Student: The surface this binder covers is mostly helical, with small alanines set among charged side chains and a few strand residues alongside. It belongs to holo-[acyl-carrier-protein] synthase from a Hydrogenedentes bacterium.

The target sequence is: MIVGVGVDIVEVADLAGRLERGTLKRAFSDAELAYAARCPKRRNEILAGRWAAKEAFGKAVGTGLRLDWPLNEVEVAHDDAGRPLFRFGSNVRACLPGGARVHLSISHTPTYAAAFVIICADDEPGSTREEAGG

The starting 88-residue minibinder is: NIYEELKKIVEKAAGKKEGKYNIEYNPDKGYVLRPKDDKSDSSLLIDKYEGSIWVSEIEGIIAKAREFKTEEEAAKAAKEILEKWEKR

Computed backbone of the complex, before any changes:
């Protein structure tokens, strides 16, 4: 069952300007910064994708556009195939339903980045009995 | 295994000076080294991606990442970074 959906679009130049002015200090973990540095020419668009992912996650949980968790609480990582996925700290994980699965997709160009987040939860044991009026 | 491979790199880079750093290992991120000195906003990441060893120096929001094929080359690069930190 889908319990949340979020999407966000980020203009790469706006993100780059915010990074230079220091307004996004602590928005990215060391691992996220290191990952983007592997491709310096695309650093800003990669980080814009990560920012869009965090914003989309905030929308999917319903807290809105302003994600104010520590850097290591909503971290975008990658699997062995290079696909993006989230790593959550304990404070963020506590806000999710038990057994929740969070799906993430990111796309970007030199100009814009977009991220899409779906939060899924399985039906609870006994949910059929509870749905029938308990 | 990757844990032991990266551990050897950290040991070669830091040597007897390991006590100067907070050193953490995460299976998903590799090793992270941070000076115990609170005056710096620096960290060093040592990780393995797609068969290559990556040594990344982070200072605030600026990161520099270098790719290596061997433990020896990665350890030498990491050691140079740690030595640079000690001289500033």
């Amino acid at each position: 069952m889908i319990v949340g959906v979020g999407v966000d679009i980020v203009e790469v130049a706006d993100l780059a300007g915010r990074l230079e002015r220091g307004t996004l200090k602590r928005a990215f973990s060391d691992a996220e910064l290191a990952y983007a540095a592997r491709c310096p020419k695309r650093r800003n668009e990669i980080l814009a994708g990560r920012w869009a992912a965090k914003e989309a996650f905030g929308k999917a949980v319903g807290t809105g556009l302003r994600l104010d968790w520590p850097l290591n609480e909503v971290e975008v990582a990658h699997d062995d195939a290079g696909r993006p996925l989230f790593r959550f700290g304990s404070n963020v994980r506590a806000c999710l339903p038990g057994g929740a699965r969070v799906h993430l997709s990111i796309s970007h160009t030199p100009t814009y980045a977009a991220a899409f987040v779906i939060i899924c939860a399985d039906d609870e044991p006994g949910s059929t009995r509870e749905e029938a009026g308990g | 295994n990757i844990y032991e491979e990266l551990k050897k790199i950290v040991e070669k880079a830091a040597g007897k000076k390991e006590g100067k750093y907070n050193i953490e290992y995460n299976p998903d991120k590799g090793y992270v080294l941070r000076p115990k000195d609170d005056k710096s906003d620096s960290s060093l990441l040592i990780d393995k991606y797609e068969g290559s060893i990556w040594v990344s120096e982070i200072e605030g929001i600026i990161a520099k990442a270098r790719e290596f094929k061997t433990e020896e080359e990665a350890a030498k690069a990491a050691k140079e970074i740690l030595e640079k930190w000690e001289k500033r």

How do the two fit together?

Tutor: The binder lays its strands across the target's Asp30, Ala31, Leu33, Ala34, Ala37 and Arg38, while its loops reach the target's Leu19, Arg43 and Arg87. Every structure and change in binding here is computed, not measured. We'll call the best design so far the template, beginning with this one.

Student: Would the Y49E design bind the target more weakly than the template, or more strongly?

Tutor: More strongly, the prediction says. The binder's Tyr49 rests against the target's Arg38 and His78, whereas Glu49 forms a salt bridge with the arginine and a hydrogen bond with the histidine. A carboxylate seems to suit these polar partners better than an aromatic ring does. This design becomes the template.

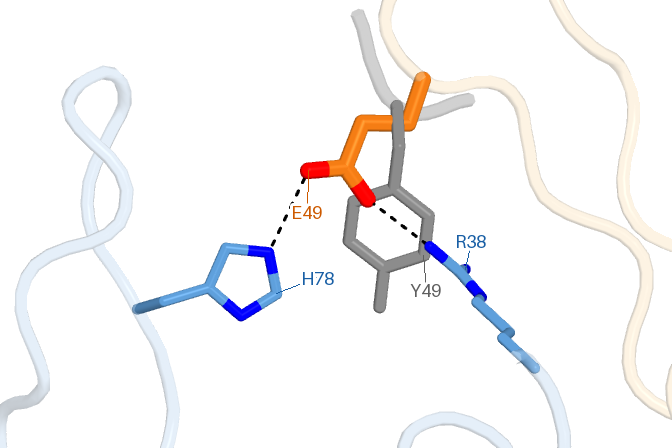
Y49E is shown beside Arg38 and His78, with the binder's old side chain gray, its new one orange and the target's residues blue. These views use one predicted model apiece and draw its polar contacts as dashes; only those that persist from model to model count as bonds in the text.

Student: Can a design with W54E, I61L and A63G out-bind the template?

Tutor: No, it is predicted to fall far short. In the template, Trp54 lies against the target's Arg38, Ile61 meets its Leu19 and Arg43, and Ala63 touches its Leu33. The mutant cannot be placed reliably, so its contacts are unknown. Lost nonpolar surface or a strand loosened by glycine could contribute, but no single mutation can be blamed.

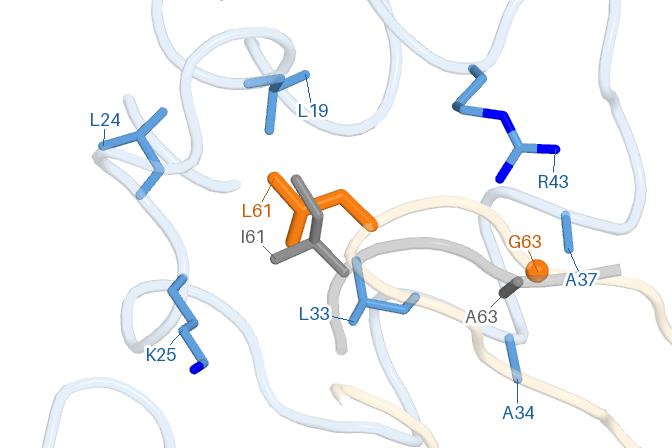
I61L and A63G appear among target residues including Leu19, Leu33 and Arg43.

Student: Suppose D28Y is present. Does this become a poorer binder?

Tutor: No, it is modelled as about equally good, so the template stays. The binder's Asp28 both touches the target's Arg87 and forms a salt bridge with it. Tyr28 keeps the contact without the charge, suggesting that the salt bridge is dispensable.

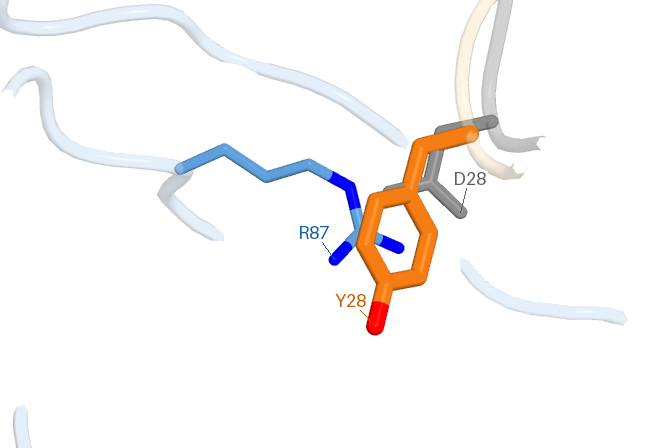
D28Y is shown next to the target's Arg87.

Student: Would you expect K29T to help the binder engage the target?

Tutor: No, predicted engagement seems unaffected. The binder's Lys29 pairs with the target's Glu75, while the shorter Thr29 sits against the target's Ala31. One contact may compensate for the other, or neither may matter much. The template keeps lysine.

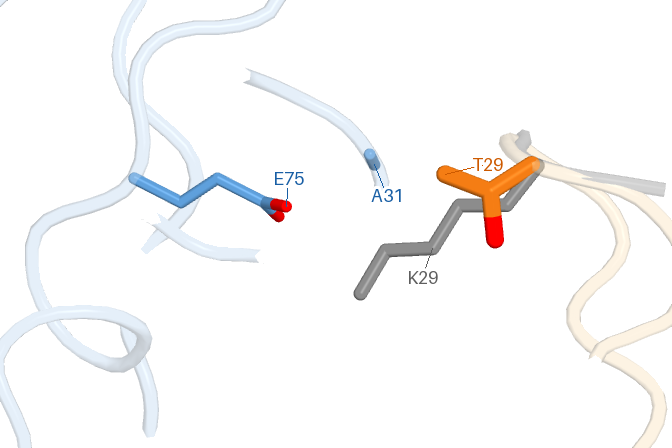
K29T is drawn with the target's Ala31 and Glu75.

Student: Would the I61V design bind more weakly or more strongly?

Tutor: Probably neither; the predictions are roughly equal. In this binder loop, Ile61 touches the target's Leu19, while Val61 touches its Lys25 instead. Both make a backbone hydrogen bond to the target's Arg43, so trimming a methyl group apparently costs little. The template is unchanged.

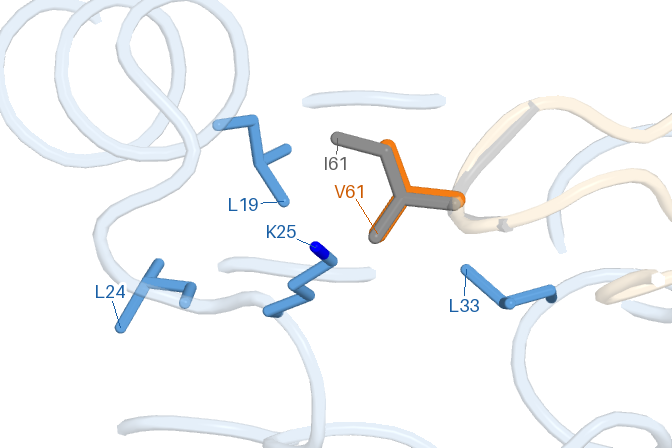
I61V appears near the target's Leu19, Leu24, Lys25 and Leu33.

Student: Can D47Q, I61V and I62N together out-bind the template?

Tutor: Yes, they are predicted to. The binder's Asp47 has a salt bridge with the target's Arg38, which Gln47 replaces with a hydrogen bond. Val61 now reaches both Leu19 and Lys25 on the target and keeps its backbone bond to Arg43. Asn62, like the isoleucine before it, only grazes that arginine.

Perhaps a neutral partner suits Arg38 once the binder's Glu49 supplies a charge, but the credit cannot be assigned. We know only that I61V alone ties. All three mutations enter the template.

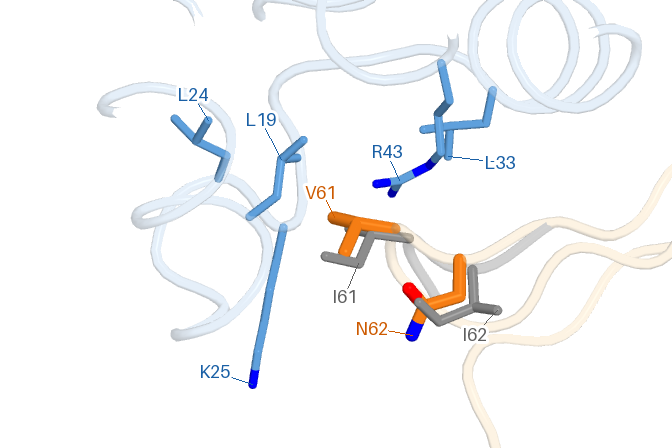
I61V and I62N are shown with target residues including Leu19, Lys25 and Arg43.

Student: Suppose K29E, L45K and I58T are present. Is the binder poorer?

Tutor: Yes, far poorer by prediction. The template's Lys29 pairs with the target's Glu75, its Leu45 covers the target's Asp30 and Ala31, and its Ile58 also meets Asp30. No dependable bound arrangement emerges for the mutant. Repulsion from Glu75 and the loss of nonpolar side chains are plausible causes, but they cannot be separated.

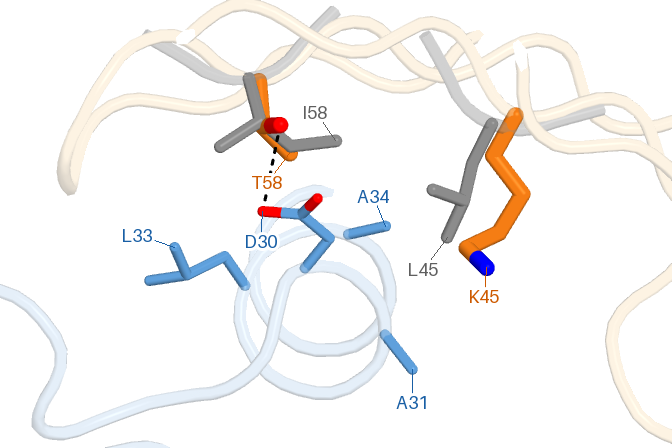
I58T and L45K are drawn with the target's Asp30, Ala31, Leu33 and Ala34.

Student: Would you expect E57A to help engagement?

Tutor: No, computed engagement is about the same. Neither Glu57 nor Ala57 in this binder strand makes lasting contact with the target. Strand side chains alternate between faces, so this one probably points away. The mutation is not kept.

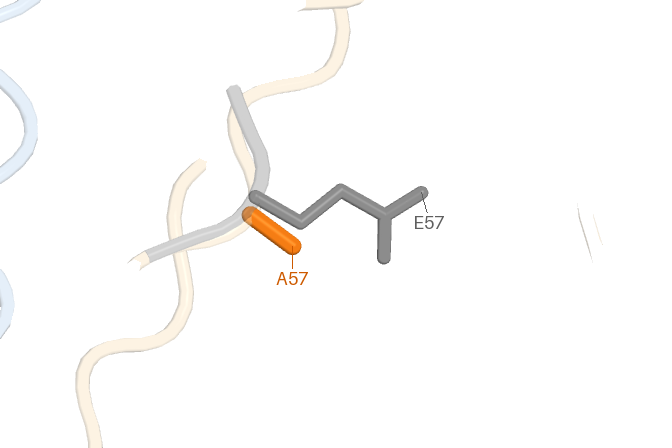
E57A is shown with no target residue close enough to be drawn.

Student: Would a design with D28H, V32T and W85F bind more weakly or more strongly?

Tutor: Probably neither; it is modelled as level with the template, which stays. The binder's His28 still touches the target's Arg87, with a hydrogen bond replacing the salt bridge. Binder position 32 only brushes the target's Asp30 either way, and position 85, in a helix, stays out of the interface. The binder's Leu45 also loses contact with Asp30, at no evident cost.

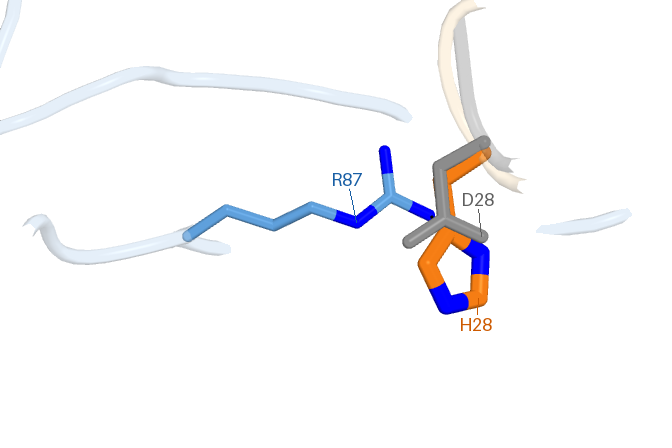
D28H appears beside the target's Arg87.

Student: Can D28Y, made on the current template, out-bind it?

Tutor: No, the prediction is again a tie. Tyr28 leans on the target's Arg87 without aspartate's salt bridge, and the binder's Lys29 gains contact with the target's Ala31. An added contact need not mean a better design, and the template keeps Asp28.

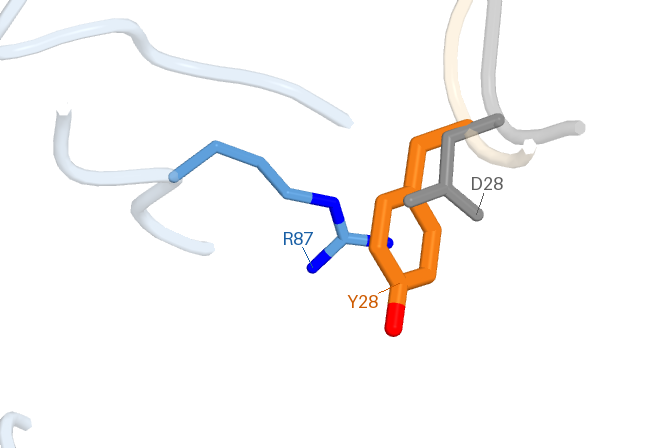
D28Y is drawn with the target's Arg87.

Student: Suppose P27E is present. Does binding suffer?

Tutor: No, it is expected to be about as good as before. This binder loop position has no persistent contact with the target as either proline or glutamate, which may explain the indifference. The template stands.

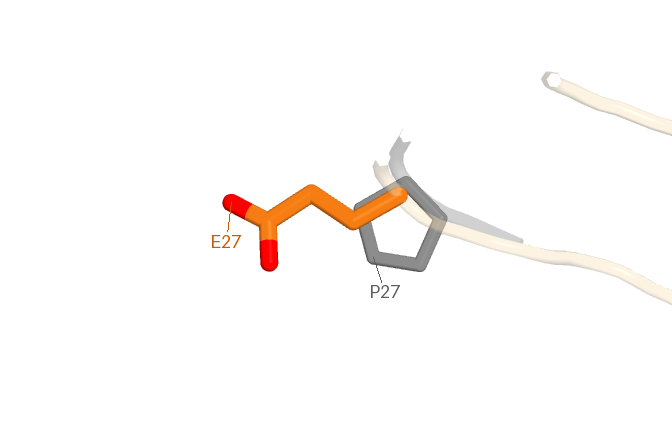
P27E is shown without target residues, as none lies near enough.

Student: Would you expect L45Y, W54Q and S56Y to help?

Tutor: No, they are predicted to hinder engagement greatly. The binder's Trp54 lies against the target's Arg38, but Gln54 finds no stable partner. Tyr45 keeps leucine's contact with the target's Asp30 and trades Ala31 for Ala34. Tyr56 keeps serine's contact with Ala34 and also reaches Arg38.

Elsewhere, the binder's Glu49 loses its hydrogen bond to the target's His78, and the binder's Ala65 parts from Arg38. The tyrosines may crowd a close fit, though losing tryptophan could matter as much.

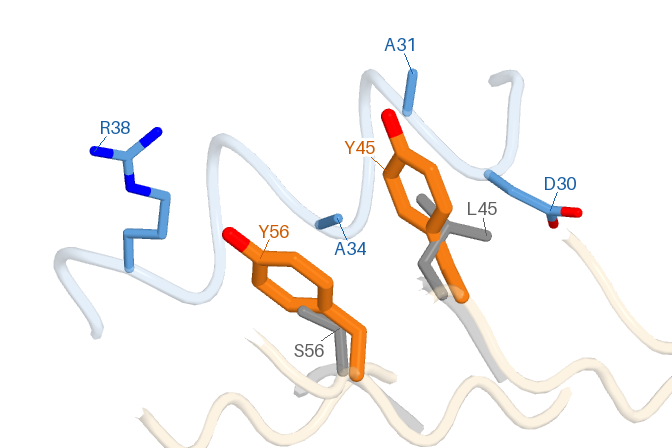
L45Y and S56Y appear with the target's Asp30, Ala31, Ala34 and Arg38.

Student: Would the E49D design bind more weakly or more strongly?

Tutor: About equally, according to the prediction. Asp49 preserves both the salt bridge to the target's Arg38 and the hydrogen bond to its His78, and also nestles against the arginine. The carboxylate seems to count for more than side-chain length. Glu49 remains in the template.

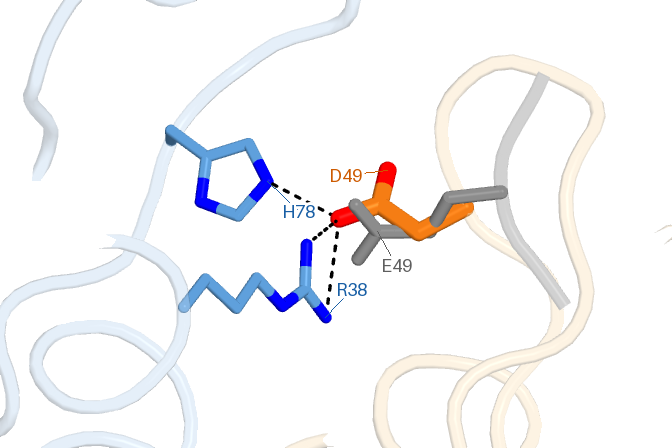
E49D is shown with the target's Arg38 and His78.

Student: Can D28W, S43H and E49L together out-bind the template?

Tutor: No, modelled binding falls far short. Trp28 touches the target's Arg87 without a salt bridge. His43 keeps serine's hydrogen bond to the target's Asp30 and also presses against it. Leu49 merely skims the target's Arg38, giving up glutamate's bonds to it and to His78.

The binder's Gln47 also lets go of Arg38, and its Ser56 leaves the target's Ala34. I suspect the lost bonds around Arg38, but this design does not isolate them.

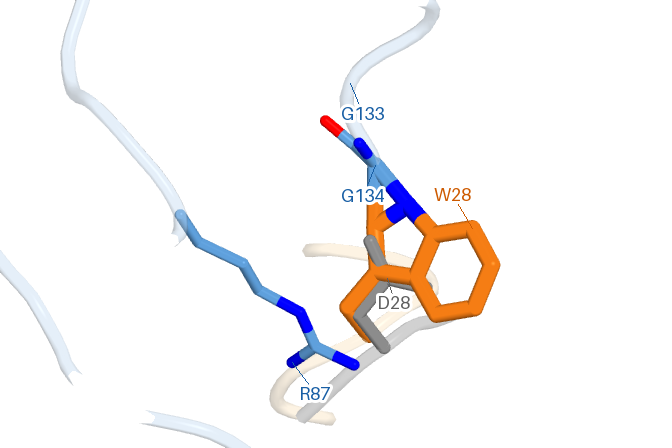
D28W is drawn near the target's Arg87, Gly133 and Gly134.

Student: Suppose D28Q, E49P and A65L are present. Is this a poorer binder?

Tutor: Yes, a much poorer one is predicted. Gln28 stays against the target's Arg87 without the charge pairing, Pro49 loses the target's Arg38 and His78, and Leu65 meets the target's Ala34 and Ala37, where alanine meets Ala37 and Arg38. The binder's Gln47 and Ser56 again lose their partners.

A new salt bridge from the binder's Glu67 to Arg38 does not rescue the design. Proline removes a carboxylate and may distort the strand, while leucine may be too bulky, so the blame remains open.

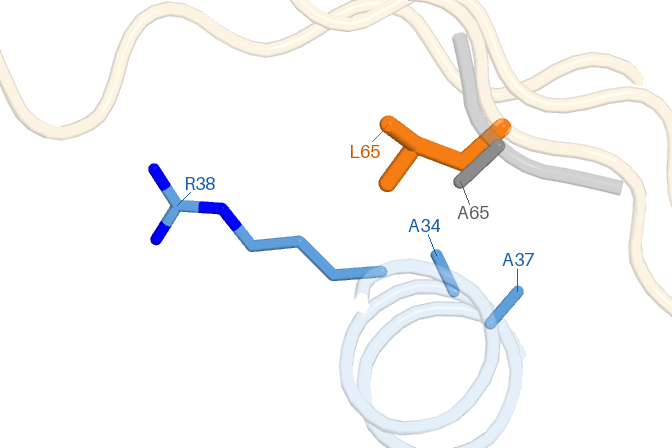
A65L appears beside the target's Ala34, Ala37 and Arg38.

Student: Would you expect K64E to help?

Tutor: No, engagement looks unchanged in the prediction, so the template stays. Binder position 64 has only glancing contact with the target's Ala37 whichever charge it carries. The binder's Leu45 slips off the target's Asp30, again without apparent penalty.

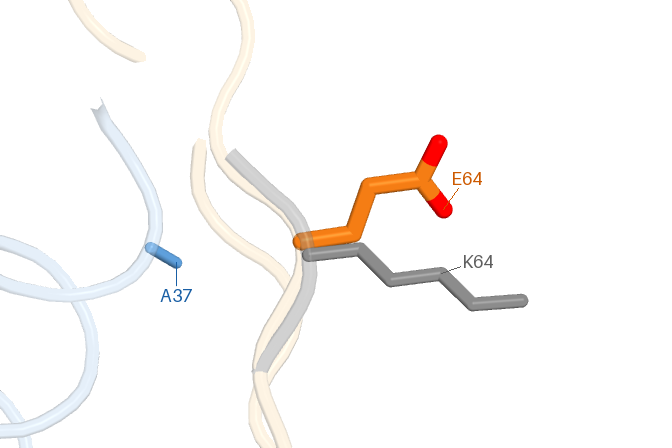
K64E is shown near the target's Ala37.

Student: Would the S43P design bind more weakly or more strongly?

Tutor: More weakly, as modelled. The binder's Ser43 hydrogen-bonds to the target's Asp30, while Pro43 simply rests against it. The binder's Ile58 also shifts from Asp30 to the target's Leu33 and Ala34. Proline has neither a hydroxyl nor a backbone NH to donate, so the lost bond is a likely cause, perhaps along with a disturbed strand. Serine stays.

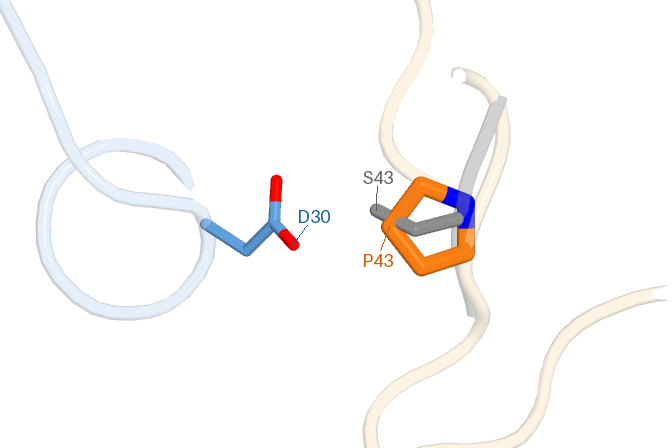
S43P is drawn with the target's Asp30.

Student: Can a design with E50G, K64D and A65P out-bind the template?

Tutor: No, it is computed to tie and is not kept. Gly50 and Asp64 give up faint contacts with the target's Asp80 and Ala37, respectively. Pro65 sits against the target's Ala37 and Arg38 as alanine does, so this compact residue seems tolerable here. The binder's Leu45 and Ser56 lose the target's Asp30 and Ala34, respectively, and the contacts don't explain why that leaves no mark.

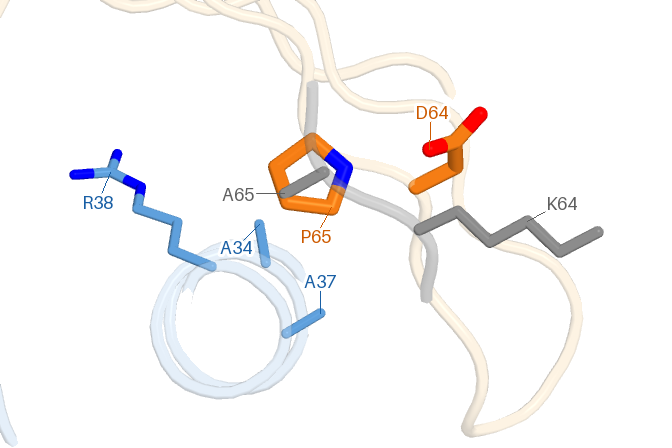
A65P and K64D appear with the target's Ala34, Ala37 and Arg38.

Student: Which design is best overall?

Tutor: The one carrying Y49E, D47Q, I61V and I62N. It is predicted to bind far better than the starting design, and its interface is modelled with confidence.

Its sequence is: NIYEELKKIVEKAAGKKEGKYNIEYNPDKGYVLRPKDDKSDSSLLIQKEEGSIWVSEIEGVNAKAREFKTEEEAAKAAKEILEKWEKR

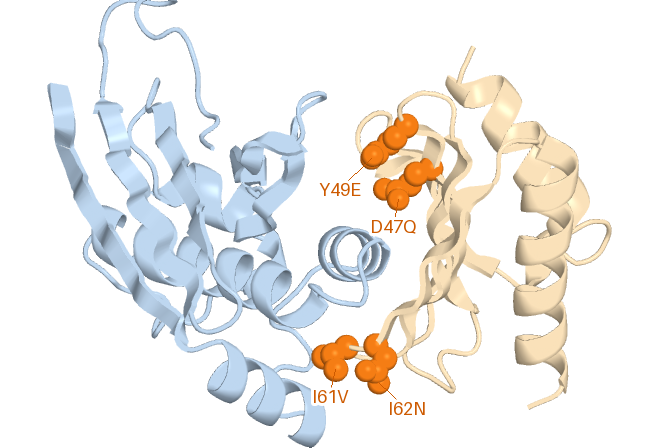
The whole final complex shows the target in pale blue and the binder in pale orange, with side chains that differ from the start as orange spheres.

Student: So what does this target want from a binder?

Tutor: The predictions favor a carboxylate at binder position 49, either glutamate or aspartate, facing the target's Arg38 and His78. They also favor a hydrogen-bond donor such as Ser43 facing the target's Asp30. Single mutations support both points. The binder's Gln47, Val61 and Asn62 are favored as a group, with glutamine bonding to Arg38 and valine meeting the target's Leu19 and Lys25.

Across the target's helical surface, the best design uses nonpolar Leu45 and Ile58, aromatic Trp54, and small Ser56, Ala63 and Ala65, though the evidence for these comes only from combined mutations. Binder positions 27, 28, 29, 57 and 64 each accept a lone substitution with little predicted effect.

The predictions argue against proline at binder position 43, and against combinations that remove the acid at 49, make the central nonpolar residues polar, or push bulky side chains against the target's alanines.